Fitting a nanobody to a START-like domain-containing protein

The chosen site on this START-like domain-containing protein posed a mixed chemical problem. Acidic and basic side chains lay beside tryptophans and isoleucines, on a surface built from helices, strands and loops. A binder had to cover the nonpolar patches while compensating any polar group that it stripped of water. Every structure and every change in binding described here came from computation, and none was checked by experiment.

The target sequence: MKKQQLIIEHELKCNSPNIIWDLLSTDSGLTRWLADDVKQQGDKLTFTWGEVWKHHEIRTATIVKNIKLKCIRIKWDDEEGTDSYFELRLEKGHITNDYVLTIIDFAWEDELESIRAIWNDNLTRLRLTCGI

The starting nanobody: QLQLVESGGGLVQAGGSMRLSCAASGSISHSLIGWHRQAPGKQRELVAWIFRDDANYDDSVKGRFTISRDNTKNTVYLQMNSLKVEDTAVYYCARILFNRFVADYWGQGTQVTVSS

In silico complex, binder last:
Amino acid sequence: MKKQQLIIEHELKCNSPNIIWDLLSTDSGLTRWLADDVKQQGDKLTFTWGEVWKHHEIRTATIVKNIKLKCIRIKWDDEEGTDSYFELRLEKGHITNDYVLTIIDFAWEDELESIRAIWNDNLTRLRLTCGI
Amino acid sequence: QLQLVESGGGLVQAGGSMRLSCAASGSISHSLIGWHRQAPGKQRELVAWIFRDDANYDDSVKGRFTISRDNTKNTVYLQMNSLKVEDTAVYYCARILFNRFVADYWGQGTQVTVSS
Repeated sequence: MKKQQLIIEHELKCNSPNIIWDLLSTDSGLTRWLADDVKQQGDKLTFTWGEVWKHHEIRTATIVKNIKLKCIRIKWDDEEGTDSYFELRLEKGHITNDYVLTIIDFAWEDELESIRAIWNDNLTRLRLTCGI
Repeated sequence: QLQLVESGGGLVQAGGSMRLSCAASGSISHSLIGWHRQAPGKQRELVAWIFRDDANYDDSVKGRFTISRDNTKNTVYLQMNSLKVEDTAVYYCARILFNRFVADYWGQGTQVTVSS
């Protein structure tokens, strides 16, 4: 069984690409909207979801591409040797001049709707909490 | 559409043992499965969860409960030993999305009652 690609495009309300990029590419930035905690050590990222002092899951990843103001791609360590990855892209819209965040993720077919819903919740958190 | 069905609950005397089963309608080999419980007037709480062969437990049940999985039967078990009256609750199994730690499918629950 193979994971399916999921692509989400989201227009951002922020005109400062450096502010956006910080939220996409740093552990402190990602902690504000994508996970409950993110810690970076070198090219390694440690993501935590749930209650850190009680019930939680930890997932580790390796940064495999990082192009400032354009793209960060990570590979989950537990998916080494597969085609799956997780990527955030930042592009300026050619029509509206707004920045567009593109999220590329991979999910099992029976989880696609749930994962899309979680990304929409994360994007709501990004807008409401971080102002973008 | 994944369906989860719990079974094995009932009445048991304190100090006794009971095994709960959570049967899935499809493969759960890539899924994180959790056992939750809800006592009357309390919030639902996660007490044990398993991903592949990695089992995890809330401190309140550690050493007394064992979660296990049989992928050939698409079934997750909760073996409960040394049961206490405070273990009385409706027990639910759920699929938890691994990389988000959020439940997206729940069973209907099975009642466990521990009498003194």

Residues were numbered sequentially along each chain, without an antibody numbering scheme. In the starting model, the binder's CDR3 loop made most of the contacts, joined by CDR1, CDR2 and the framework. Each step made one edit to the template, meaning the best design up to that point.

The first step was L97Y, at a CDR3 leucine that rested against target E111, S114 and I118. The L97Y variant was predicted to be a much weaker binder than the template. It had no reliable bound model, but a plausible inference was that tyrosine was too bulky for this spot against the target helix.

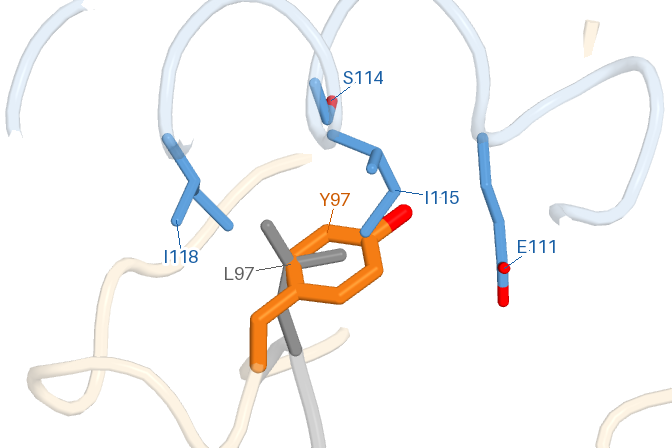
L97Y is shown with target E111, S114, I115 and I118, with the old side chain in gray, the new one in orange and target residues in blue. Throughout, dashed lines are the polar contacts of just the one model drawn; only those that persist from model to model count as bonds in the text.

N99V replaced a CDR3 asparagine that lay against target R59. With N99V applied, predicted binding was reduced. The variant's contacts could not be assigned with confidence, though valine's inability to form side-chain hydrogen bonds may have mattered.

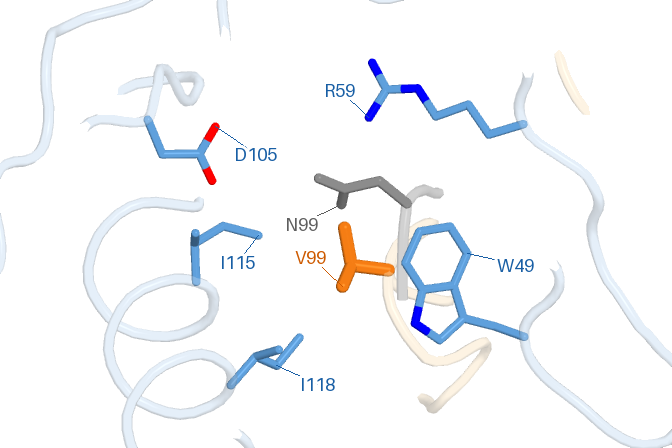
N99V is shown with target W49, R59, D105, I115 and I118.

F101N changed a CDR3 phenylalanine that touched target W49, H55, H56 and E57. The computed effect was that binding got weaker. No dependable pose emerged, but a small amide probably could not cover the surface that the ring had covered.

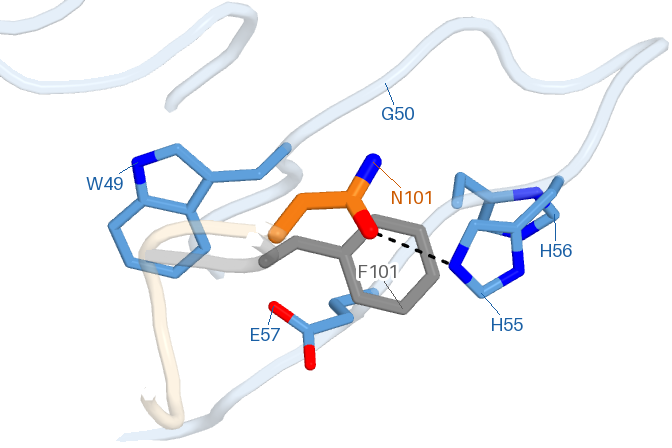
F101N is shown with target W49, G50, H55, H56 and E57.

In CDR1, H30N replaced a histidine that leaned on target W108. Adding H30N was expected to make binding much weaker. The variant's placement was uncertain, so the loss of ring-to-ring packing with the tryptophan remained only a likely explanation.

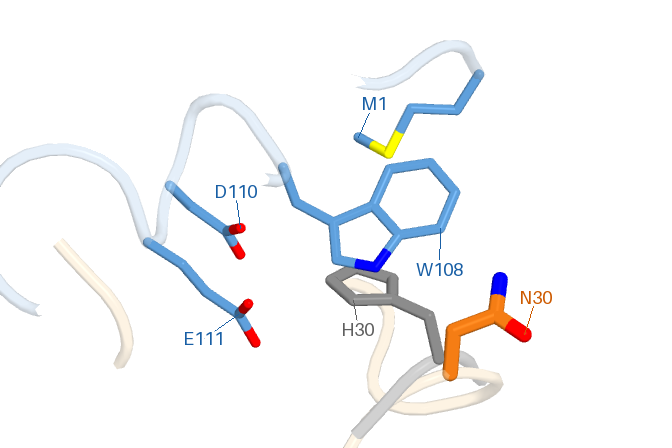
H30N, laid onto the earlier design's pose, is shown with target M1, W108, D110 and E111.

R100V removed a CDR3 arginine that lay along target W49 and I118 and formed a salt bridge with target D105. This variant was modelled as a weaker binder than the template. Its pose was unresolved, but a short, branched valine presumably offered neither arginine's reach nor its polar tip.

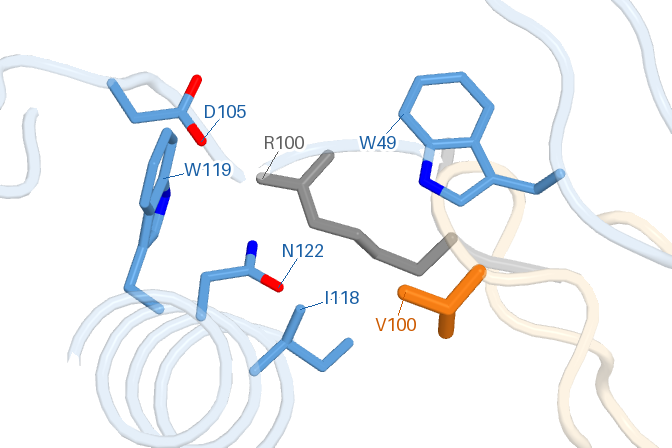
R100V is shown with target W49, D105, I118, W119 and N122.

R100L put a longer nonpolar side chain in place of the same arginine and its salt bridge. With R100L applied, computed binding was reduced, again without a trustworthy pose. Together, the two edits suggested that hydrocarbon alone could not stand in for a residue that both packed and made polar contacts.

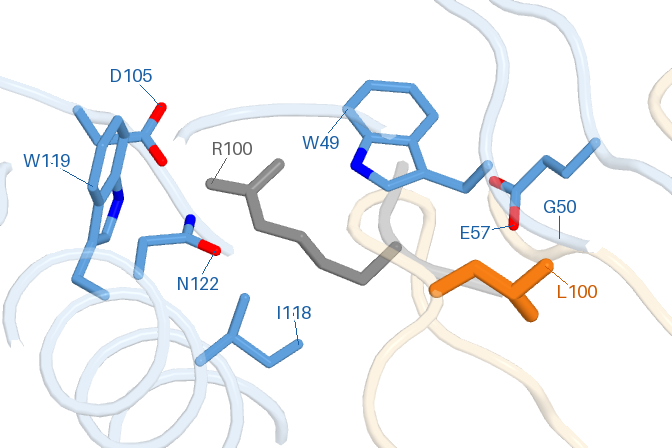
R100L is shown with target W49, G50, E57, D105, I118, W119 and N122.

L97F returned to the leucine beside target E111, S114 and I118. The predicted effect was that binding got much weaker, and no clear bound arrangement was found. Because phenylalanine fared as poorly as tyrosine, the trouble seemed to lie in the large, flat ring rather than the hydroxyl.

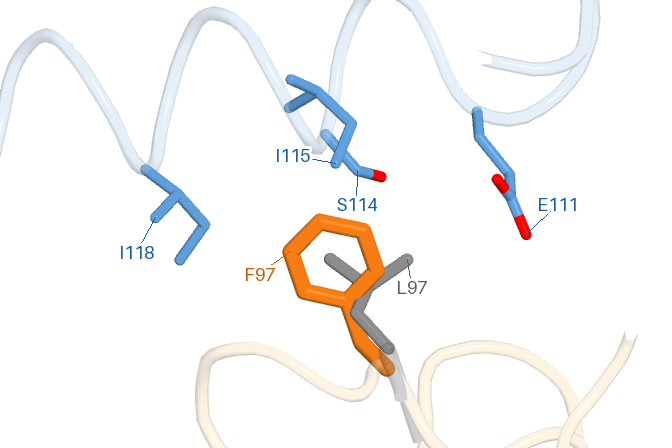
L97F is shown with target E111, S114, I115 and I118.

R95N altered a CDR3 arginine that held target D110 through a salt bridge and a hydrogen bond to its backbone. Adding R95N was expected to weaken binding greatly. The new contacts were uncertain, but asparagine, short and neutral, could not have kept the ion pair.

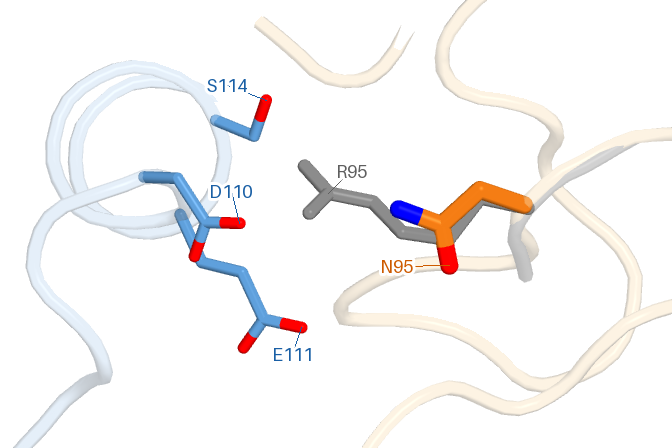
R95N, laid onto the earlier design's pose, is shown with target D110, E111 and S114.

F98H exchanged a CDR3 phenylalanine that sat against target R59. The F98H variant was predicted to be a stronger binder than the template, which until then had been the starting design. The histidine lay against target E57 and formed a hydrogen bond with it, suggesting that a polar ring suited this charged patch better. F98H was carried forward.

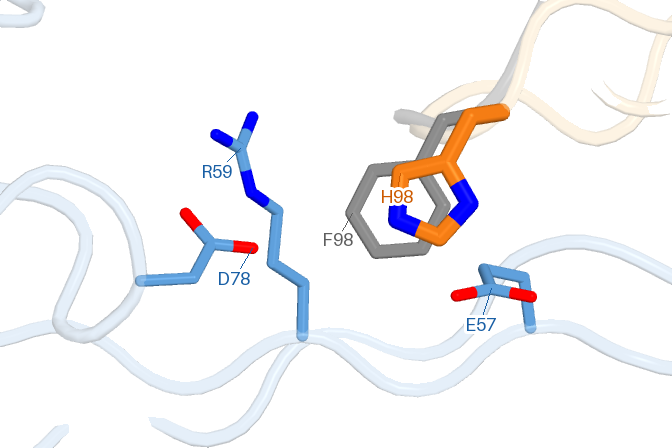
F98H is shown with target E57, R59 and D78.

On the new template, R95T replaced the arginine paired with target D110. With R95T applied, predicted binding was sharply reduced, and the variant could not be placed reliably. Threonine, like asparagine, lacked the length and positive charge that this contact appeared to need.

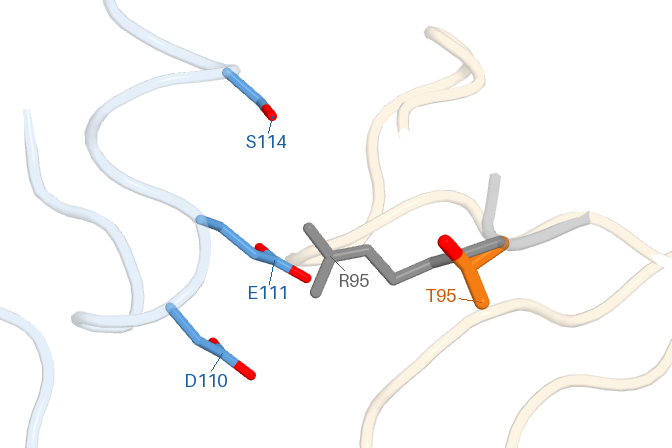
R95T, laid onto the earlier design's pose, is shown with target D110, E111 and S114.

F51Y added a hydroxyl to a CDR2 phenylalanine that had no lasting contact with the target. The computed effect was that binding got stronger, and the edit joined F98H in the template. The tyrosine only grazed target W108, while binder H98 lost its packing against target E57. These contacts did little to explain the gain.

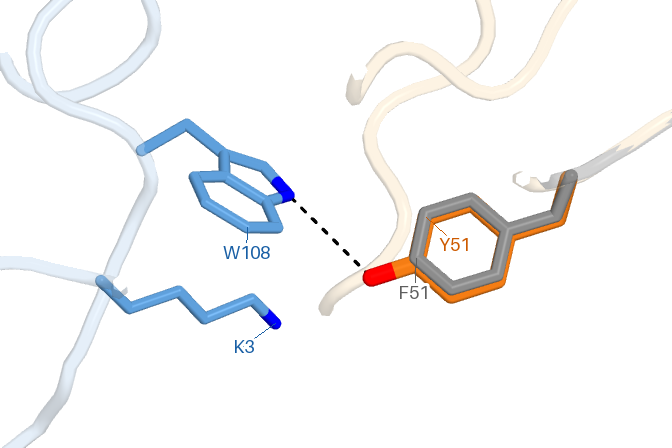
F51Y is shown with target K3 and W108, with the old binder laid onto the new pose.

H98E changed a histidine that by then only brushed target K3, R59, D78, E79 and E111. Adding H98E was expected to make binding weaker, so histidine stayed. The glutamate formed salt bridges with target K3 and R59 but came close to the acidic target E79, and binder R100 lost its packing on target W49. Repulsion and the cost of desolvating a charge may have outweighed the new ion pairs.

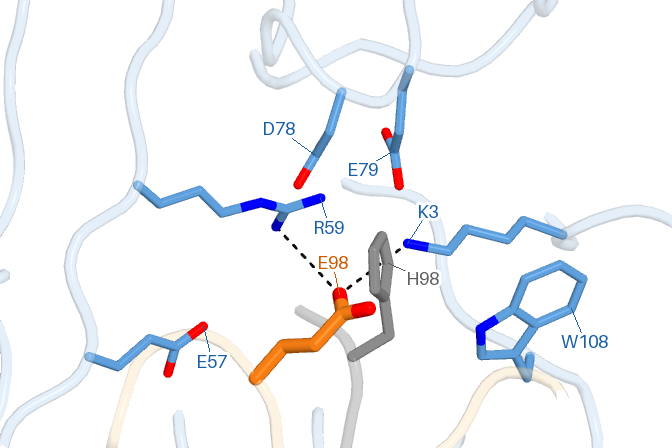
H98E is shown with target K3, E57, R59, D78, E79 and W108.

N99R replaced an asparagine that, in this template, formed hydrogen bonds with target K3 and the backbone of target F106 and touched target I115. The variant was modelled as a weaker binder than the template. On the target, the arginine paired with D105, lay against W49 and W76, and used its backbone to bond with W49 and E57, but it also approached the positive R59. Binder R52, H98 and F101 gained contacts, whereas L97, R100 and D104 lost some packing. Repulsion and a rearranged loop probably cost more than the new contacts returned.

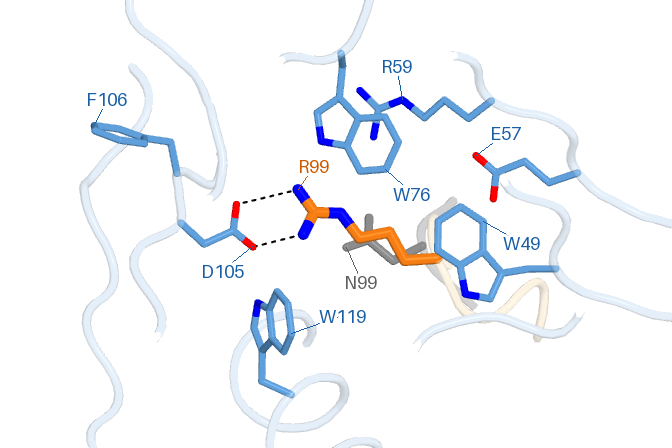
N99R is shown with target W49, E57, R59, W76, D105, F106 and W119, with the old binder laid onto the new pose.

N99H changed that same asparagine, next to target K3, F106 and I115. With N99H applied, predicted binding was about maintained, and the template kept asparagine. The histidine formed hydrogen bonds with target R59 and D78, rested on R59, and bonded through its backbone to target E57. A neutral, polar side chain could apparently trade one set of partners for another.

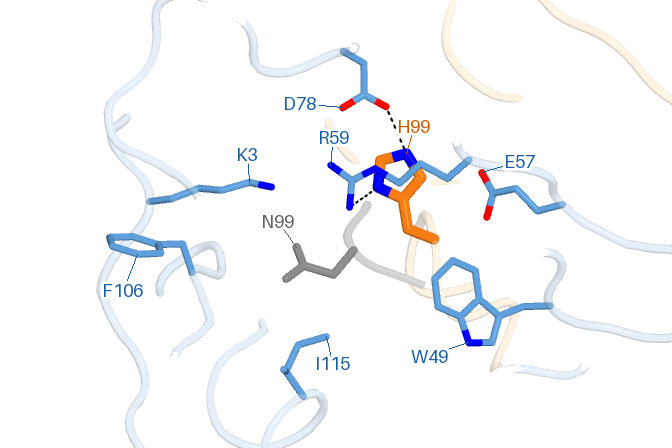
N99H is shown with target K3, W49, E57, R59, D78, F106 and I115.

F101G removed the ring that now lay against target E57 and R59. The computed effect was that binding got much weaker. Glycine made only a backbone hydrogen bond to target E57, and although binder L46 gained contact with target W53, binder R100 lost its packing on target W49. As with F101N, the missing aromatic surface was the likely cause, perhaps compounded by a more flexible loop.

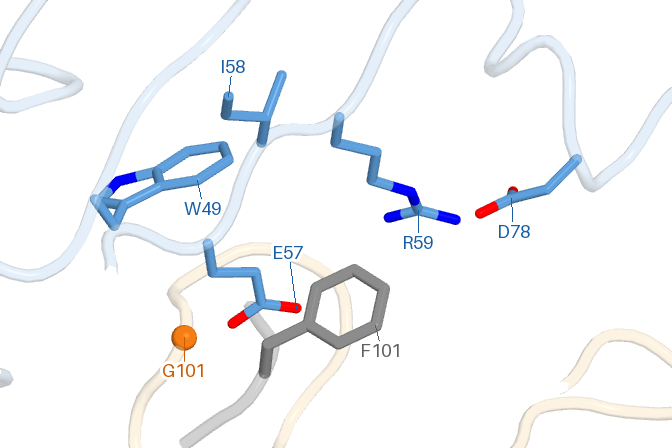
F101G is shown with target W49, E57, I58, R59 and D78.

D104T altered a CDR3 aspartate that touched target S114 and formed a hydrogen bond with it. Adding D104T was expected to make binding far weaker. Threonine made no persistent contact, and the binder shifted. Binder R52, H98 and N99 gained contacts, but H30 and R95 lost hydrogen bonds to target D110, and R100 came away from target W49. The aspartate thus seemed to help position the whole interface.

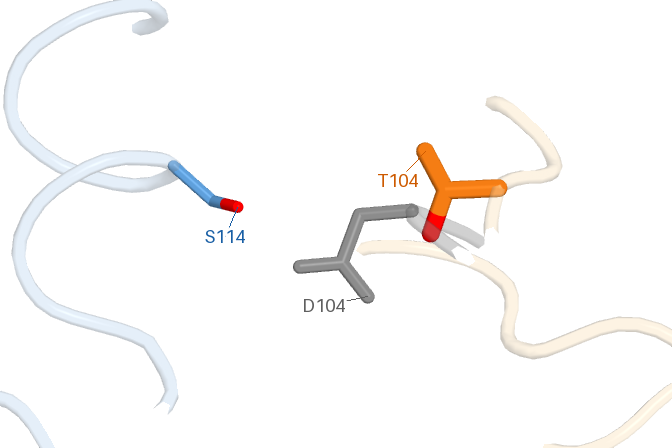
D104T is shown with target S114.

R52L replaced a CDR2 arginine that only skimmed target W108. The R52L variant was predicted to be a stronger binder than the template, and the edit was kept. Leucine had no consistent target contact, and binder R95 lost its hydrogen bond to the backbone of target D110, so the contacts did not account for the gain.

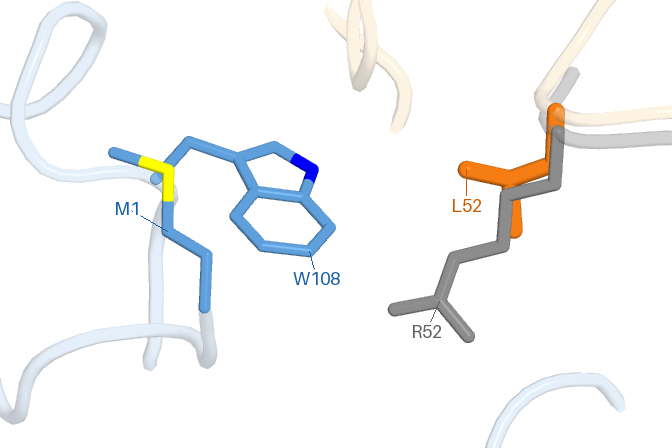
R52L is shown with target M1 and W108.

N99E changed an asparagine whose side chain now bonded to target K3, D105 and the F106 backbone and touched target I115, while its own backbone bonded to target R59. With N99E applied, computed binding was reduced. Glutamate still touched I115 and formed a salt bridge with K3, but it sat near the acidic target E111. Binder W49 and D58 gained packing on target H55, while binder Y51 lost a hydrogen bond to target W108. An ion pair beside a like charge was probably a poor exchange for a hydrogen-bond network.

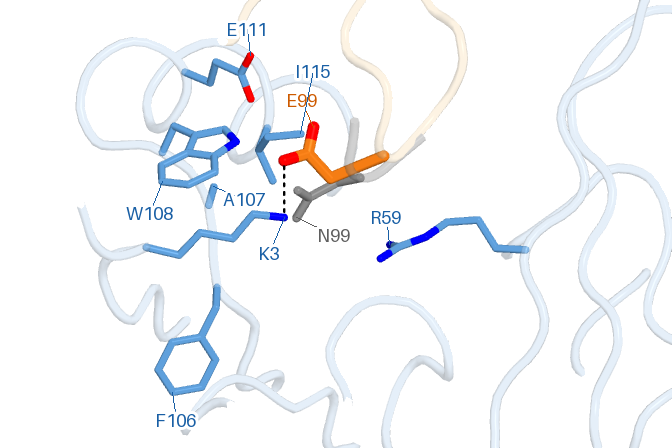
N99E is shown with target K3, R59, F106, A107, W108, E111 and I115.

The best design in the series was F51Y+R52L+F98H. It was predicted to bind far more strongly than the starting nanobody, and its interface was modelled with confidence.

Its sequence: QLQLVESGGGLVQAGGSMRLSCAASGSISHSLIGWHRQAPGKQRELVAWIYLDDANYDDSVKGRFTISRDNTKNTVYLQMNSLKVEDTAVYYCARILHNRFVADYWGQGTQVTVSS

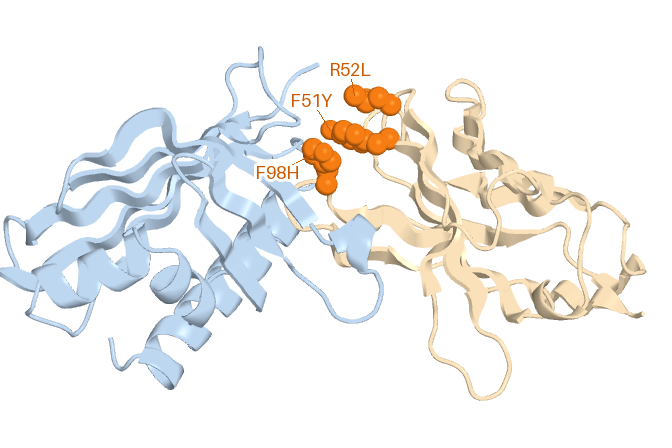
The whole final complex is shown with the target in pale blue, the binder in pale orange and the side chains of F51Y+R52L+F98H as orange spheres.

The predictions favored an interface carried by CDR3, with support from the ring of binder H30 against target M1 and W108. The largest predicted losses came from edits there and at binder positions 95, 97, 101 and 104. Those positions called for a long positive side chain at 95 to pair with target D110, an aliphatic leucine at 97 against the helix around target S114, an aromatic ring at 101 beside target H56 and E57, and an aspartate at 104 to bond with target S114.

Around these anchors, the models favored polar side chains without a fixed charge: histidine at 98, which in the final model bonded to target K3 and D78, and asparagine or histidine at 99. They also favored arginine at 100, lying along target W49 and I118 and bonding to target N122, tyrosine at 51, bonding to target W108, and leucine at 52, for reasons that remained unclear. The choices to avoid were aromatic rings at 97, glutamate at 98, charged residues or valine at 99, aliphatic replacements at 100, threonine at 104, and smaller side chains at 30, 95 or 101. Where the target's positive and negative charges lay close together, a new salt bridge was not enough to improve predicted binding.